# Mutating a minibinder against a DUF2187 protein

A tyrosine on a loop marked one side of the binding site on the DUF2187 domain-containing protein from Limosilactobacillus. A phenylalanine, neighbouring hydrophobic side chains and several charged residues filled out the surface offered to a 91-residue helical minibinder. All structures and binding outcomes here are predictions, with no affinity measurements behind them.

Target sequence, possibly one domain of the protein: MADFEIGDIVKGKKFGPLEHEFSGVVEKVYTNSIMVSIQDFDPSDKSGVNELNGRAVIRQKEAKMVKAVPREEKKDDEETAEDAKSSKKS

Starting binder: NQTEELERKVIEILQRLINEFFRRYERLGVPPDAEELVSLAYTLMYNMARRYIRKLREVDDEEERRRIIERAEKRLRELADSFIRAMSGAD

Structure prediction before any mutation:
Amino acid sequence: MADFEIGDIVKGKKFGPLEHEFSGVVEKVYTNSIMVSIQDFDPSDKSGVNELNGRAVIRQKEAKMVKAVPREEKKDDEETAEDAKSSKKS
Amino acid sequence: NQTEELERKVIEILQRLINEFFRRYERLGVPPDAEELVSLAYTLMYNMARRYIRKLREVDDEEERRRIIERAEKRLRELADSFIRAMSGAD
């Protein structure tokens, strides 16, 4: 389960007029998607990036993490829940 | 005023596609927490339509103008579809 935060760099595939994979910096995280500021893109998509004002939306299920911003503080607050996952798998 | 007529055609396409987009957004059921994405979609569709209107002003050939209008509708629909797909999250 990927956990995206503002500032992460992610890759997405095909959005709106874009025909190719692109990368961007996460600006906002929603339940099912992330909005990014586009960074790298195929040169043939330059016109499409301009049409998008440099922004795109990527489904969280399809986003690929490229570089995460530091997150160590969140791990310190998480209690280890006894994992009942094995009990629901019968 | 042939140019004005073609520009109106692009605006009519935009209005129709915005209405279709909104109905599709409503059909997502409980809307996702991405109301800002709906606003962004409207803004980008409007900006895209304006770019196609500018392209129509630069072209005198009637067949090429028709192709530009057809491409505008295709691109606007692809953009709307992309937003709907992204906001739904499921498939």
């Amino acid at each position: 389960m990927a956990d995206f935060e503002i500032g992460d760099i992610v890759k997405g595939k095909k959005f709106g007029p874009l025909e190719h994979e692109f990368s961007g910096v996460v600006e906002k995280v929603y339940t099912n998607s992330i909005m990014v500021s586009i960074q790298d893109f195929d040169p043939s998509d330059k016109s499409g990036v301009n049409e998008l004002n440099g922004r795109a939306v990527i489904r969280q299920k399809e986003a690929k993490m490229v570089k995460a911003v530091p997150r160590e503080e969140k791990k310190d607050d998480e209690e280890t829940a006894e994992d009942a996952k094995s009990s629901k798998k019968s | 005023n042939q140019t004005e007529e073609l520009e109106r055609k692009v605006i009519e396409i935009l209005q129709r596609l915005i209405n279709e987009f909104f109905r599709r957004y409503e059909r997502l059921g409980v809307p996702p927490d991405a109301e800002e994405l709906v606003s962004l979609a409207y803004t980008l569709m409007y900006n895209m339509a304006r770019r196609y209107i500018r392209k129509l002003r630069e072209v005198d050939d009637e067949e090429e103008r028709r192709r530009i209008i057809e491409r505008a509708e295709k691109r606007l629909r692809e953009l709307a579809d992309s937003f709907i797909r992204a906001m739904s999250g499921a498939d």

In the starting model, the binder's second helix ran past target Tyr30, Thr31, Glu51 and Leu52, while its third helix and tail met target Phe15, Val57 and Arg59. Each variant was compared with the parent sequence, meaning the best design up to that point. Mutations always refer to the binder, and target residues are marked as such.

## 1. Positions 36 and 89

Glu36 to Trp with Gly89 to Asp reduced predicted binding. In the second helix, Glu36 had formed a salt bridge with target Lys28 and a hydrogen bond to target Tyr30, whereas tryptophan only rested against the tyrosine. In the tail, Asp89 paired with target Lys61, replacing a backbone bond to target Arg59. The new contacts apparently did not repay the polar ones lost.

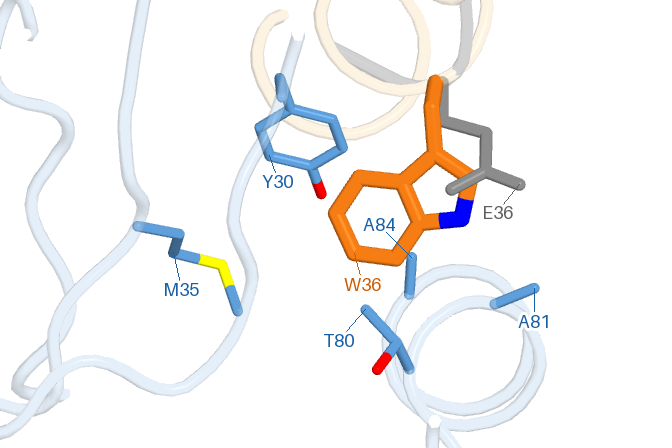
Glu36 to Trp near target Tyr30 and Met35, the old binder laid onto the new pose, with the old side chain gray, the new one orange and target residues blue. The close-ups each come from a single predicted structure, whose polar contacts are dashed; the discussion ignores those that don't recur across predictions.

## 2. Positions 34 and 90

With Ala34 to Met and Ala90 to Tyr, predicted binding was essentially unchanged. The longer methionine reached target Tyr30 and Asn32, while Tyr90 lost alanine's backbone hydrogen bond to target Arg59. The effects may have cancelled, or both may have been small.

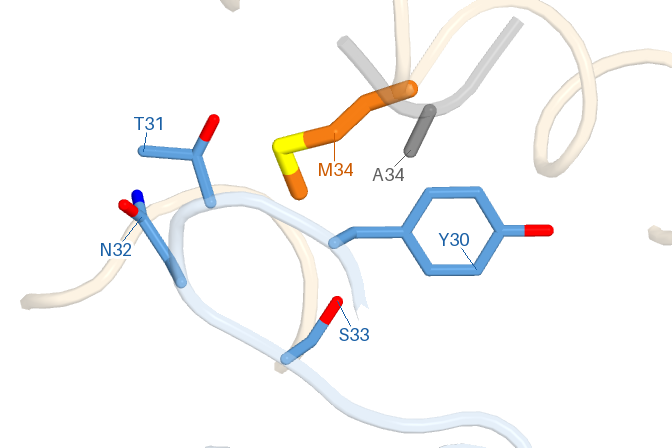
Ala34 to Met beside target Tyr30 and Asn32.

## 3. Positions 79 and 91

Leu79 to Tyr and Asp91 to Ser sharply reduced predicted binding. Leu79, in the third helix, had lain against target Phe15, but the larger, more polar tyrosine met target Pro17 and Leu52 instead. Terminal residue 91 only grazed the target in either form, though serine removed a negative charge near target Arg59. Either mutation could have been responsible.

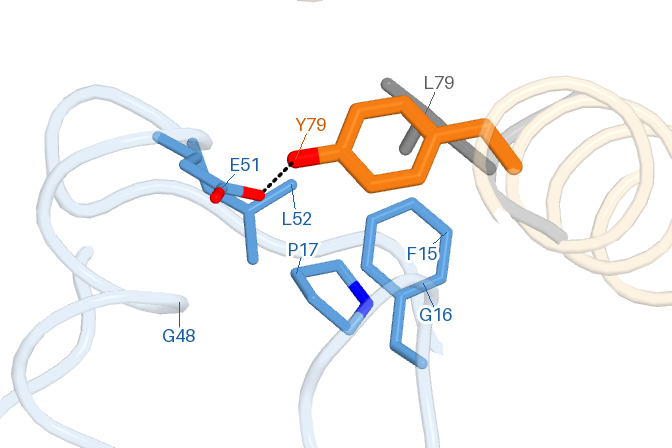
Leu79 to Tyr among target Phe15, Pro17 and Leu52.

## 4. Positions 37 and 48

Leu37 to Val plus Met48 to Tyr left predicted binding about level. Valine kept leucine's hydrophobic contacts with target Tyr30 and Val57 and added target Met35. Tyr48 gave up target Pro17 but hydrogen-bonded to target Glu51. Binder Leu79 also slipped off target Phe15, suggesting that this particular contact was not indispensable.

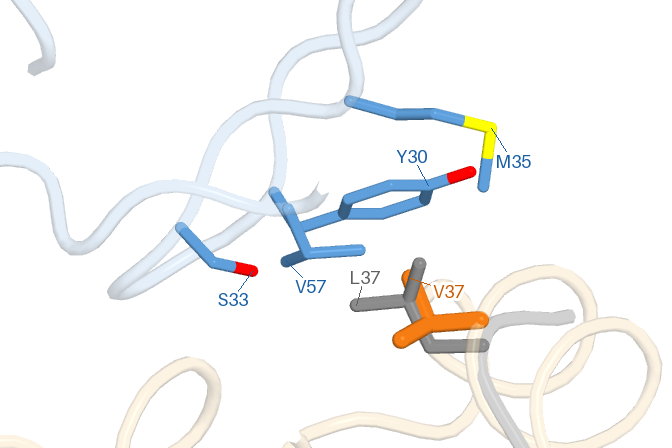
Leu37 to Val with target Tyr30, Met35 and Val57.

## 5. Positions 36, 47, 79 and 83

This variant combined Glu36 to Lys, Asn47 to Gln, Leu79 to Ile and Phe83 to Leu, and predicted binding was reduced. Lys36 lost glutamate's polar bonds and put a positive charge where target Lys28 had found an acidic partner, a plausible cost. Gln47 settled against target Asn53, Ile79 moved from target Phe15 to Leu52, and Leu83 kept phenylalanine's partners. Neighbouring side chains also shifted, obscuring the cause.

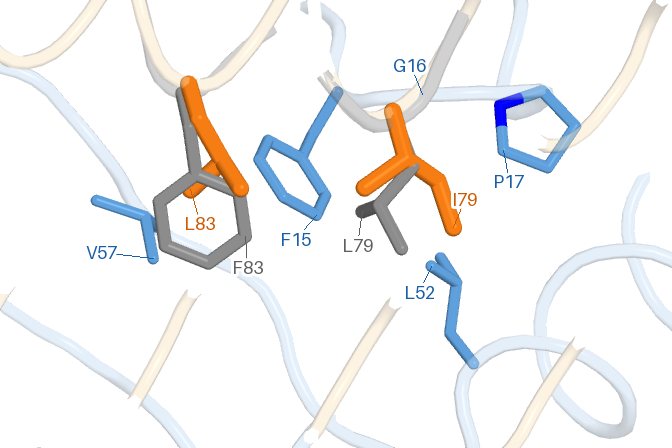
Leu79 to Ile and Phe83 to Leu near target Phe15, Leu52 and Val57, the old binder laid onto the new pose.

## 6. Positions 37, 40, 83 and 90

Leu37 to Ile, Leu40 to Asp, Phe83 to Tyr and Ala90 to Phe together reduced predicted binding. Positions 37, 83 and 90 kept their partners, and Asp40 gained a salt bridge with target Arg55 and contact with target Met35. The contacts did not explain the decline, although placing a charge or hydroxyl beside hydrophobic groups can cost favorable interactions with water.

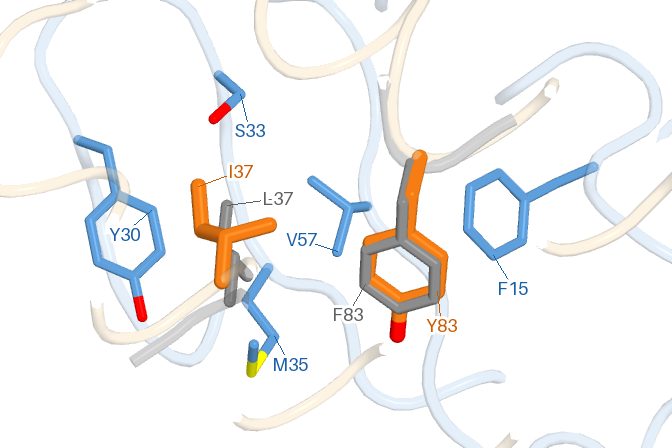
Leu37 to Ile and Phe83 to Tyr near target Phe15, Tyr30 and Val57.

## 7. Positions 43 and 78

Thr43 to Glu and Glu78 to Ala improved predicted binding. Threonine had made no lasting contact from the second helix, whereas the longer, acidic glutamate formed a salt bridge with target Arg55. In the third helix, small Ala78 fitted against target Gly16, which glutamate had only brushed. Binder Ser88 also gained a backbone bond to target Arg59. Either mutation could have helped, and both entered the parent sequence.

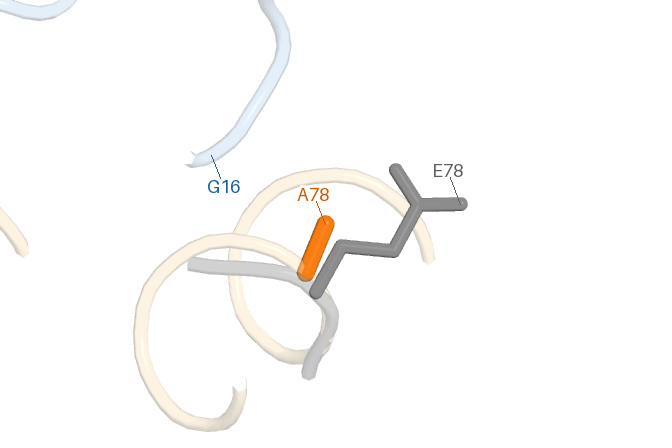
Glu78 to Ala beside target Gly16.

## 8. Positions 33 and 91

After Asp33 to Glu and Asp91 to Glu, predicted binding was greatly reduced. Glu33, early in the second helix, still bonded to the backbone of target Thr31 but lost the hydrogen bond to its side chain. Glu91 lost the salt bridge that Asp91 now made with target Arg59, and nearby backbone bonds from the binder disappeared. Both mutations preserved charge, so side-chain length probably mattered at one or both positions.

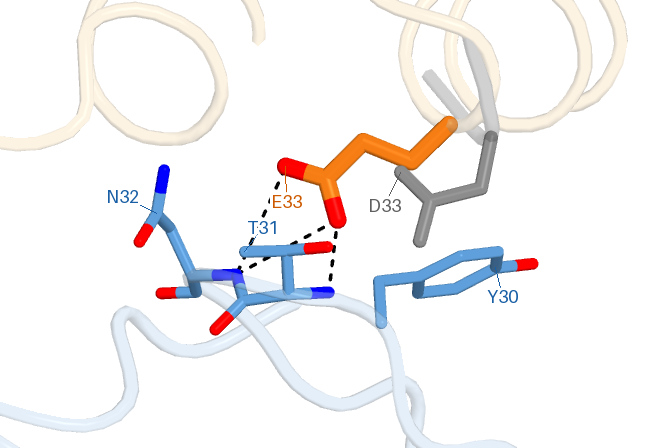
Asp33 to Glu beside target Tyr30 and Thr31.

## 9. Positions 29 and 82

Gly29 to Asp with Ser82 to Asp gave improved predicted binding. Loop position 29 had no persistent contact before or after. Asp82, like serine, sat against target Phe15 and hydrogen-bonded to the backbone of target Gly16. A carboxylate can be a good acceptor for a backbone amide, but the unchanged contacts left the gain unexplained. Both mutations were carried forward.

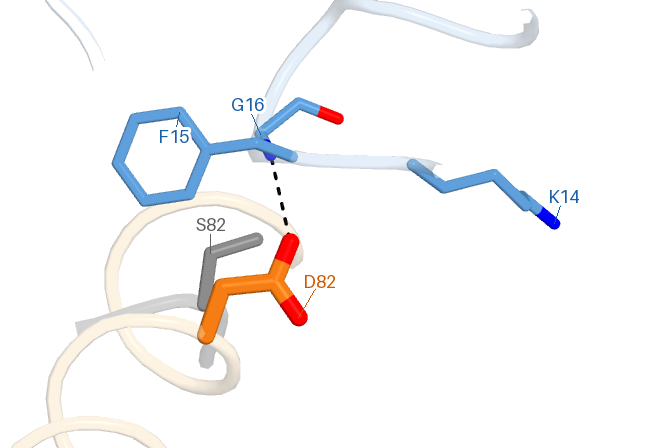
Ser82 to Asp next to target Lys14, Phe15 and Gly16.

## 10. Positions 33, 51, 82 and 91

Asp33 to Phe, Arg51 to Gln, Asp82 to Pro and Asp91 to Glu reduced predicted binding drastically. No reliable complex emerged, so the new contacts were unknown. Phenylalanine could not supply aspartate's side-chain hydrogen bonding to target Thr31, and proline may have distorted the third helix beside target Phe15. The parent's contacts from Arg51 to target Asn50 and Glu51, and from Asp91 to target Arg59, were also at stake.

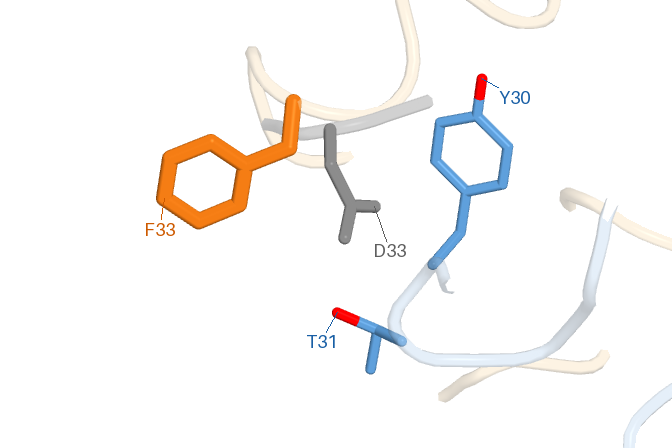
Asp33 to Phe near target Tyr30 and Thr31, the variant laid onto the earlier design's pose.

## 11. Positions 47, 51, 55 and 75

Asn47 to His, Arg51 to Val, Lys55 to Arg and Arg75 to His were introduced together, and predicted binding improved. His47 moved its hydrogen bond from the backbone of target Glu51 to that of Asn50, and lay against target Glu51 and Asn53. Val51 kept contact with target Glu51 but left Asn50.

Where lysine had made no stable contact, binder Arg55 took over Arg75's salt bridge with target Glu51 and hydrogen bond to target Ser47. His75 stayed on target Pro17 and hydrogen-bonded to target Glu51. Elsewhere, binder Glu36 lost its hydrogen bond to target Tyr30. The closer surrounding of target Glu51 may explain the gain, though no mutation was isolated. All four joined the parent sequence.

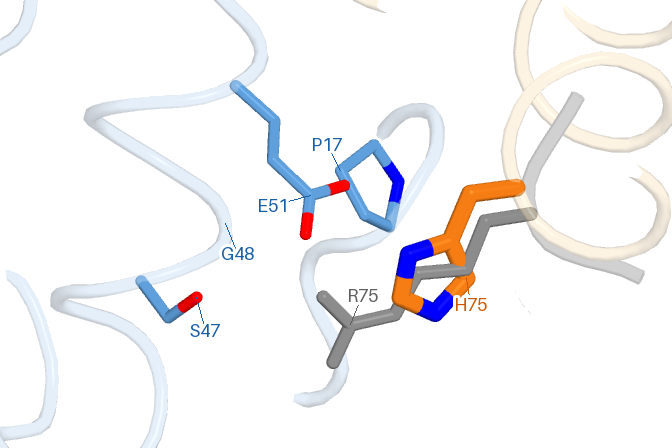
Arg75 to His with target Pro17, Ser47 and Glu51.

## 12. Positions 1 and 60

Asn1 to Ser and Asp60 to Glu made no appreciable difference to predicted binding. Both positions lay in loops and engaged the target neither before nor after, which fitted the outcome.

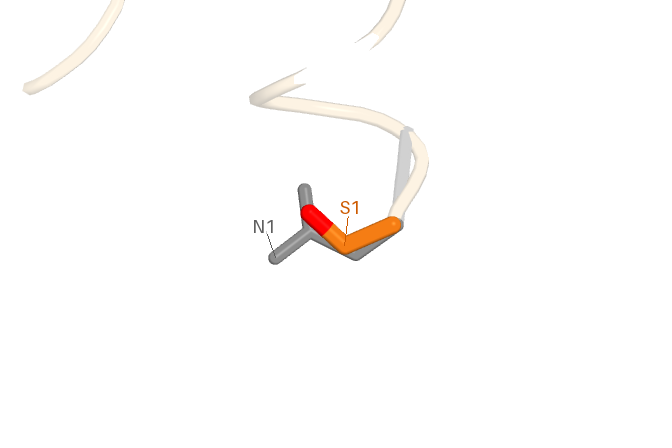
Asn1 to Ser, with no target residue close enough to draw.

## 13. Positions 33 and 55

With Asp33 to Glu and Arg55 to Tyr, predicted binding was severely reduced. The binder could not be placed with confidence. Uncharged tyrosine could not reproduce arginine's salt bridge with target Glu51, and lengthening Asp33 may again have disturbed bonding to target Thr31. Both ends of the second helix may thus have lost their hold.

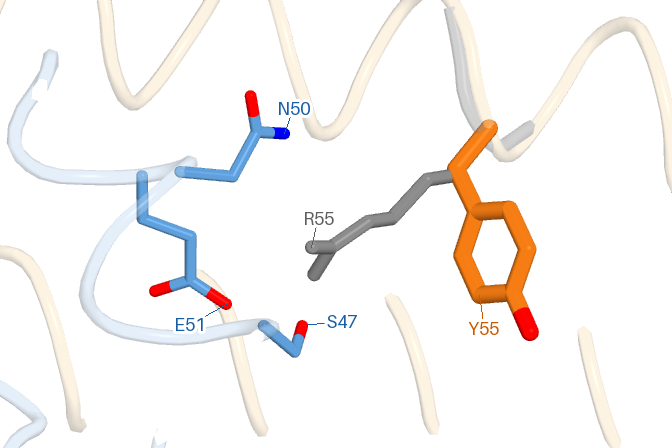
Arg55 to Tyr near target Ser47, Asn50 and Glu51, the variant laid onto the earlier design's pose.

## 14. Positions 40 and 83

Leu40 to Gln and Phe83 to Ile left predicted binding virtually unchanged. Glutamine retained contact with target Met35 and added a hydrogen bond to target Arg55. The smaller Ile83 stayed on target Phe15 but no longer reached Val57. An aromatic ring at 83 therefore seemed dispensable, at least alongside Gln40.

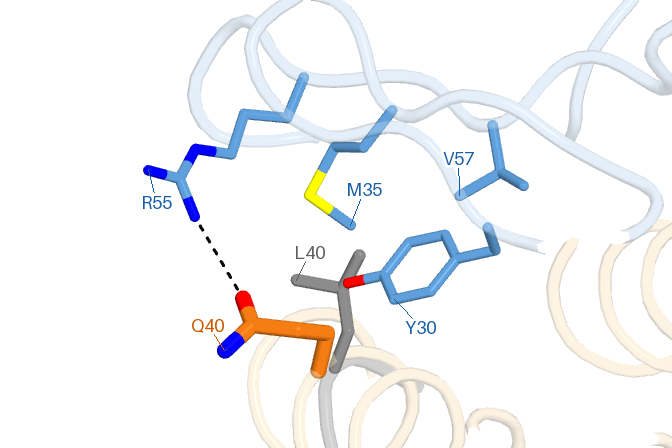
Leu40 to Gln with target Met35 and Arg55.

## 15. Positions 43 and 88

For Glu43 to Asp with Ser88 to Gly, predicted binding held steady. The shorter aspartate lost the salt bridge with target Arg55, while position 88 skimmed target Asn32 in both forms. Binder Arg85 also lost a backbone bond to target Arg59. The Glu43 bridge apparently contributed little here, a caution against crediting it alone for variant 7.

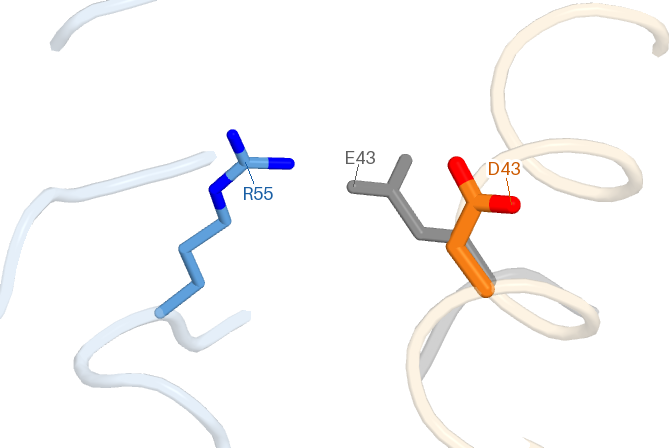
Glu43 to Asp near target Arg55.

## 16. Positions 82, 87, 89 and 90

Asp82 to Met, Met87 to Thr, Gly89 to Gln and Ala90 to Tyr strongly reduced predicted binding. No trustworthy arrangement was found. In the parent, Asp82 had bonded to the backbone of target Gly16, while the backbones of Met87 and Gly89 had bonded to target Asn32 and Lys61. Losing the polar group at 82 or the tail's flexible glycine could have mattered. Tyr90 had been tolerated in variant 2.

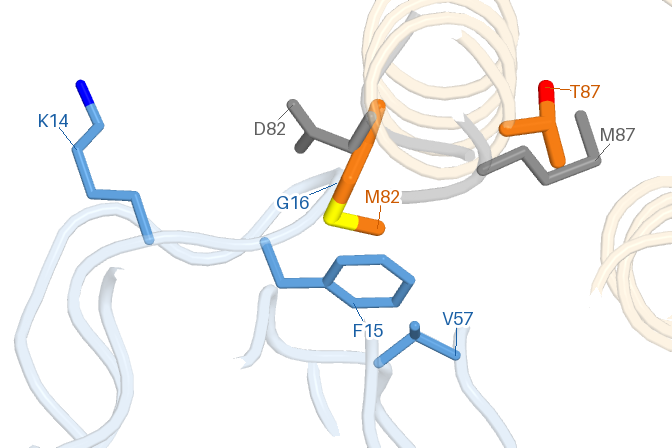
Asp82 to Met and Met87 to Thr near target Phe15, Gly16 and Val57, the variant laid onto the earlier design's pose.

## 17. Positions 37, 52, 55 and 85

Leu37 to Tyr, Tyr52 to Lys, Arg55 to Asn and Arg85 to Asp resulted in reduced predicted binding. Tyr37 kept leucine's partners, and Lys52 exchanged a hydrogen bond to target Glu51 for a salt bridge. However, short Asn55 hardly reached that glutamate, and binder His75 lost its bond to it. Asp85 removed a like-charge encounter with target Arg59, but also lost packing against it and the salt bridge with target Glu62. Losing either arginine may have outweighed the gains.

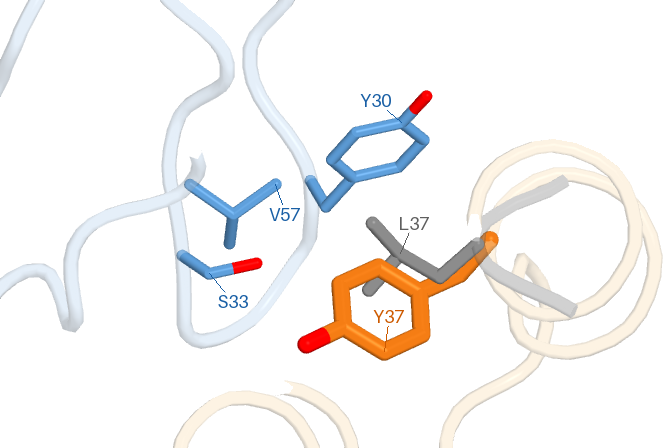
Leu37 to Tyr beside target Tyr30, Ser33 and Val57.

## 18. Positions 33, 43, 52 and 85

Asp33 to Thr, Glu43 to Ala, Tyr52 to Phe and Arg85 to Met left predicted binding much reduced. The model gave no dependable placement. Each mutation removed a charge or hydroxyl at a position that had bonded to the target, at Thr31, Arg55, Glu51 and Glu62 respectively. Their combined loss was a plausible cause.

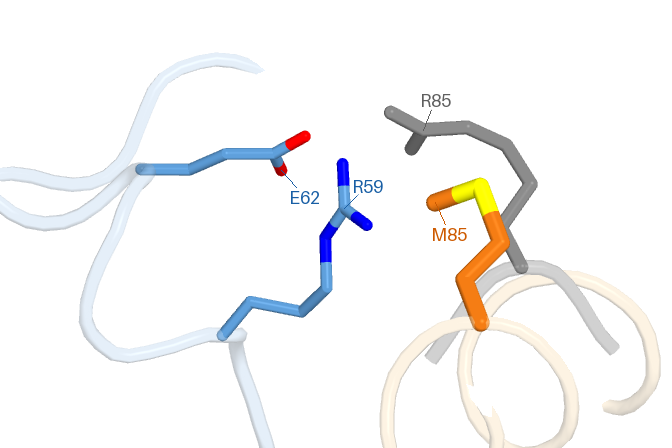
Arg85 to Met with target Arg59 and Glu62.

## 19. Positions 1, 20, 36 and 88

With Asn1 to Pro, Glu20 to Asp, Glu36 to Gly and Ser88 to Asn, predicted binding was roughly unchanged. Positions 1 and 20 stayed clear of the target. Gly36 gave up most contact with target Tyr30, while Asn88 gained a backbone bond to target Arg59. Glu36 had already lost its polar bonds in this parent, perhaps explaining why replacing it was tolerated here, unlike in variants 1 and 5.

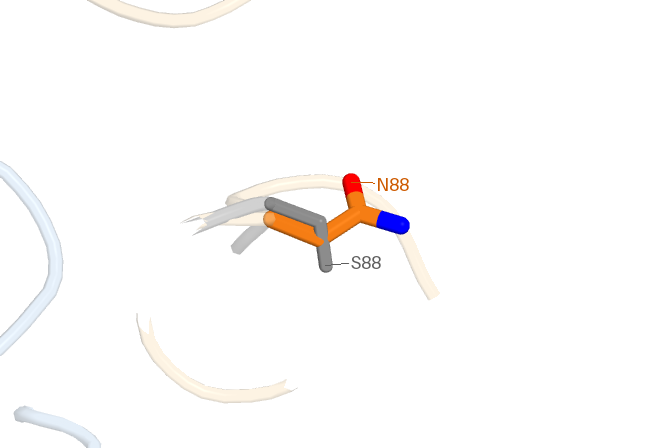
Ser88 to Asn, with no target residue close enough to draw.

## The resulting design

The best design was variant 11, with a confidently modelled interface and predicted binding greatly improved over the start. It carried Gly29 to Asp, Thr43 to Glu, Asn47 to His, Arg51 to Val, Lys55 to Arg, Arg75 to His, Glu78 to Ala and Ser82 to Asp.

Final binder: NQTEELERKVIEILQRLINEFFRRYERLDVPPDAEELVSLAYELMYHMARVYIRRLREVDDEEERRRIIERAEKHLRALADDFIRAMSGAD

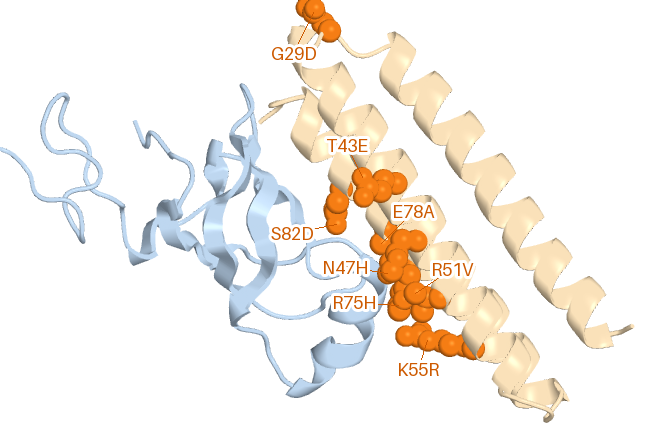
The final complex, with the target pale blue, the binder pale orange and side chains differing from the start as orange spheres.

## What the target wanted

The predictions favored a hydrophobic centre bordered by well-placed polar groups. Binder Leu37, Leu79 and Phe83 covered target Tyr30, Val57 and Phe15, with valine at 37 and isoleucine at 83 tolerated. Small Ala78 and polar Asp82 suited target Gly16. Around target Glu51, the favored combination was binder His47, Val51, Tyr52, Arg55 and His75. Binder Glu43 paired with target Arg55, although aspartate was tolerated.

Short acidic side chains were favored at binder 33, facing target Thr31, and at 91, facing target Arg59. Every variant replacing either had greatly reduced predicted binding, even when glutamate preserved the charge, though neither position was mutated alone. With the same caveat, the predictions argued against tyrosine at binder 37, 79 or 83, proline or methionine at 82, and removing Gly89 or the binder's arginines at 55 and 85.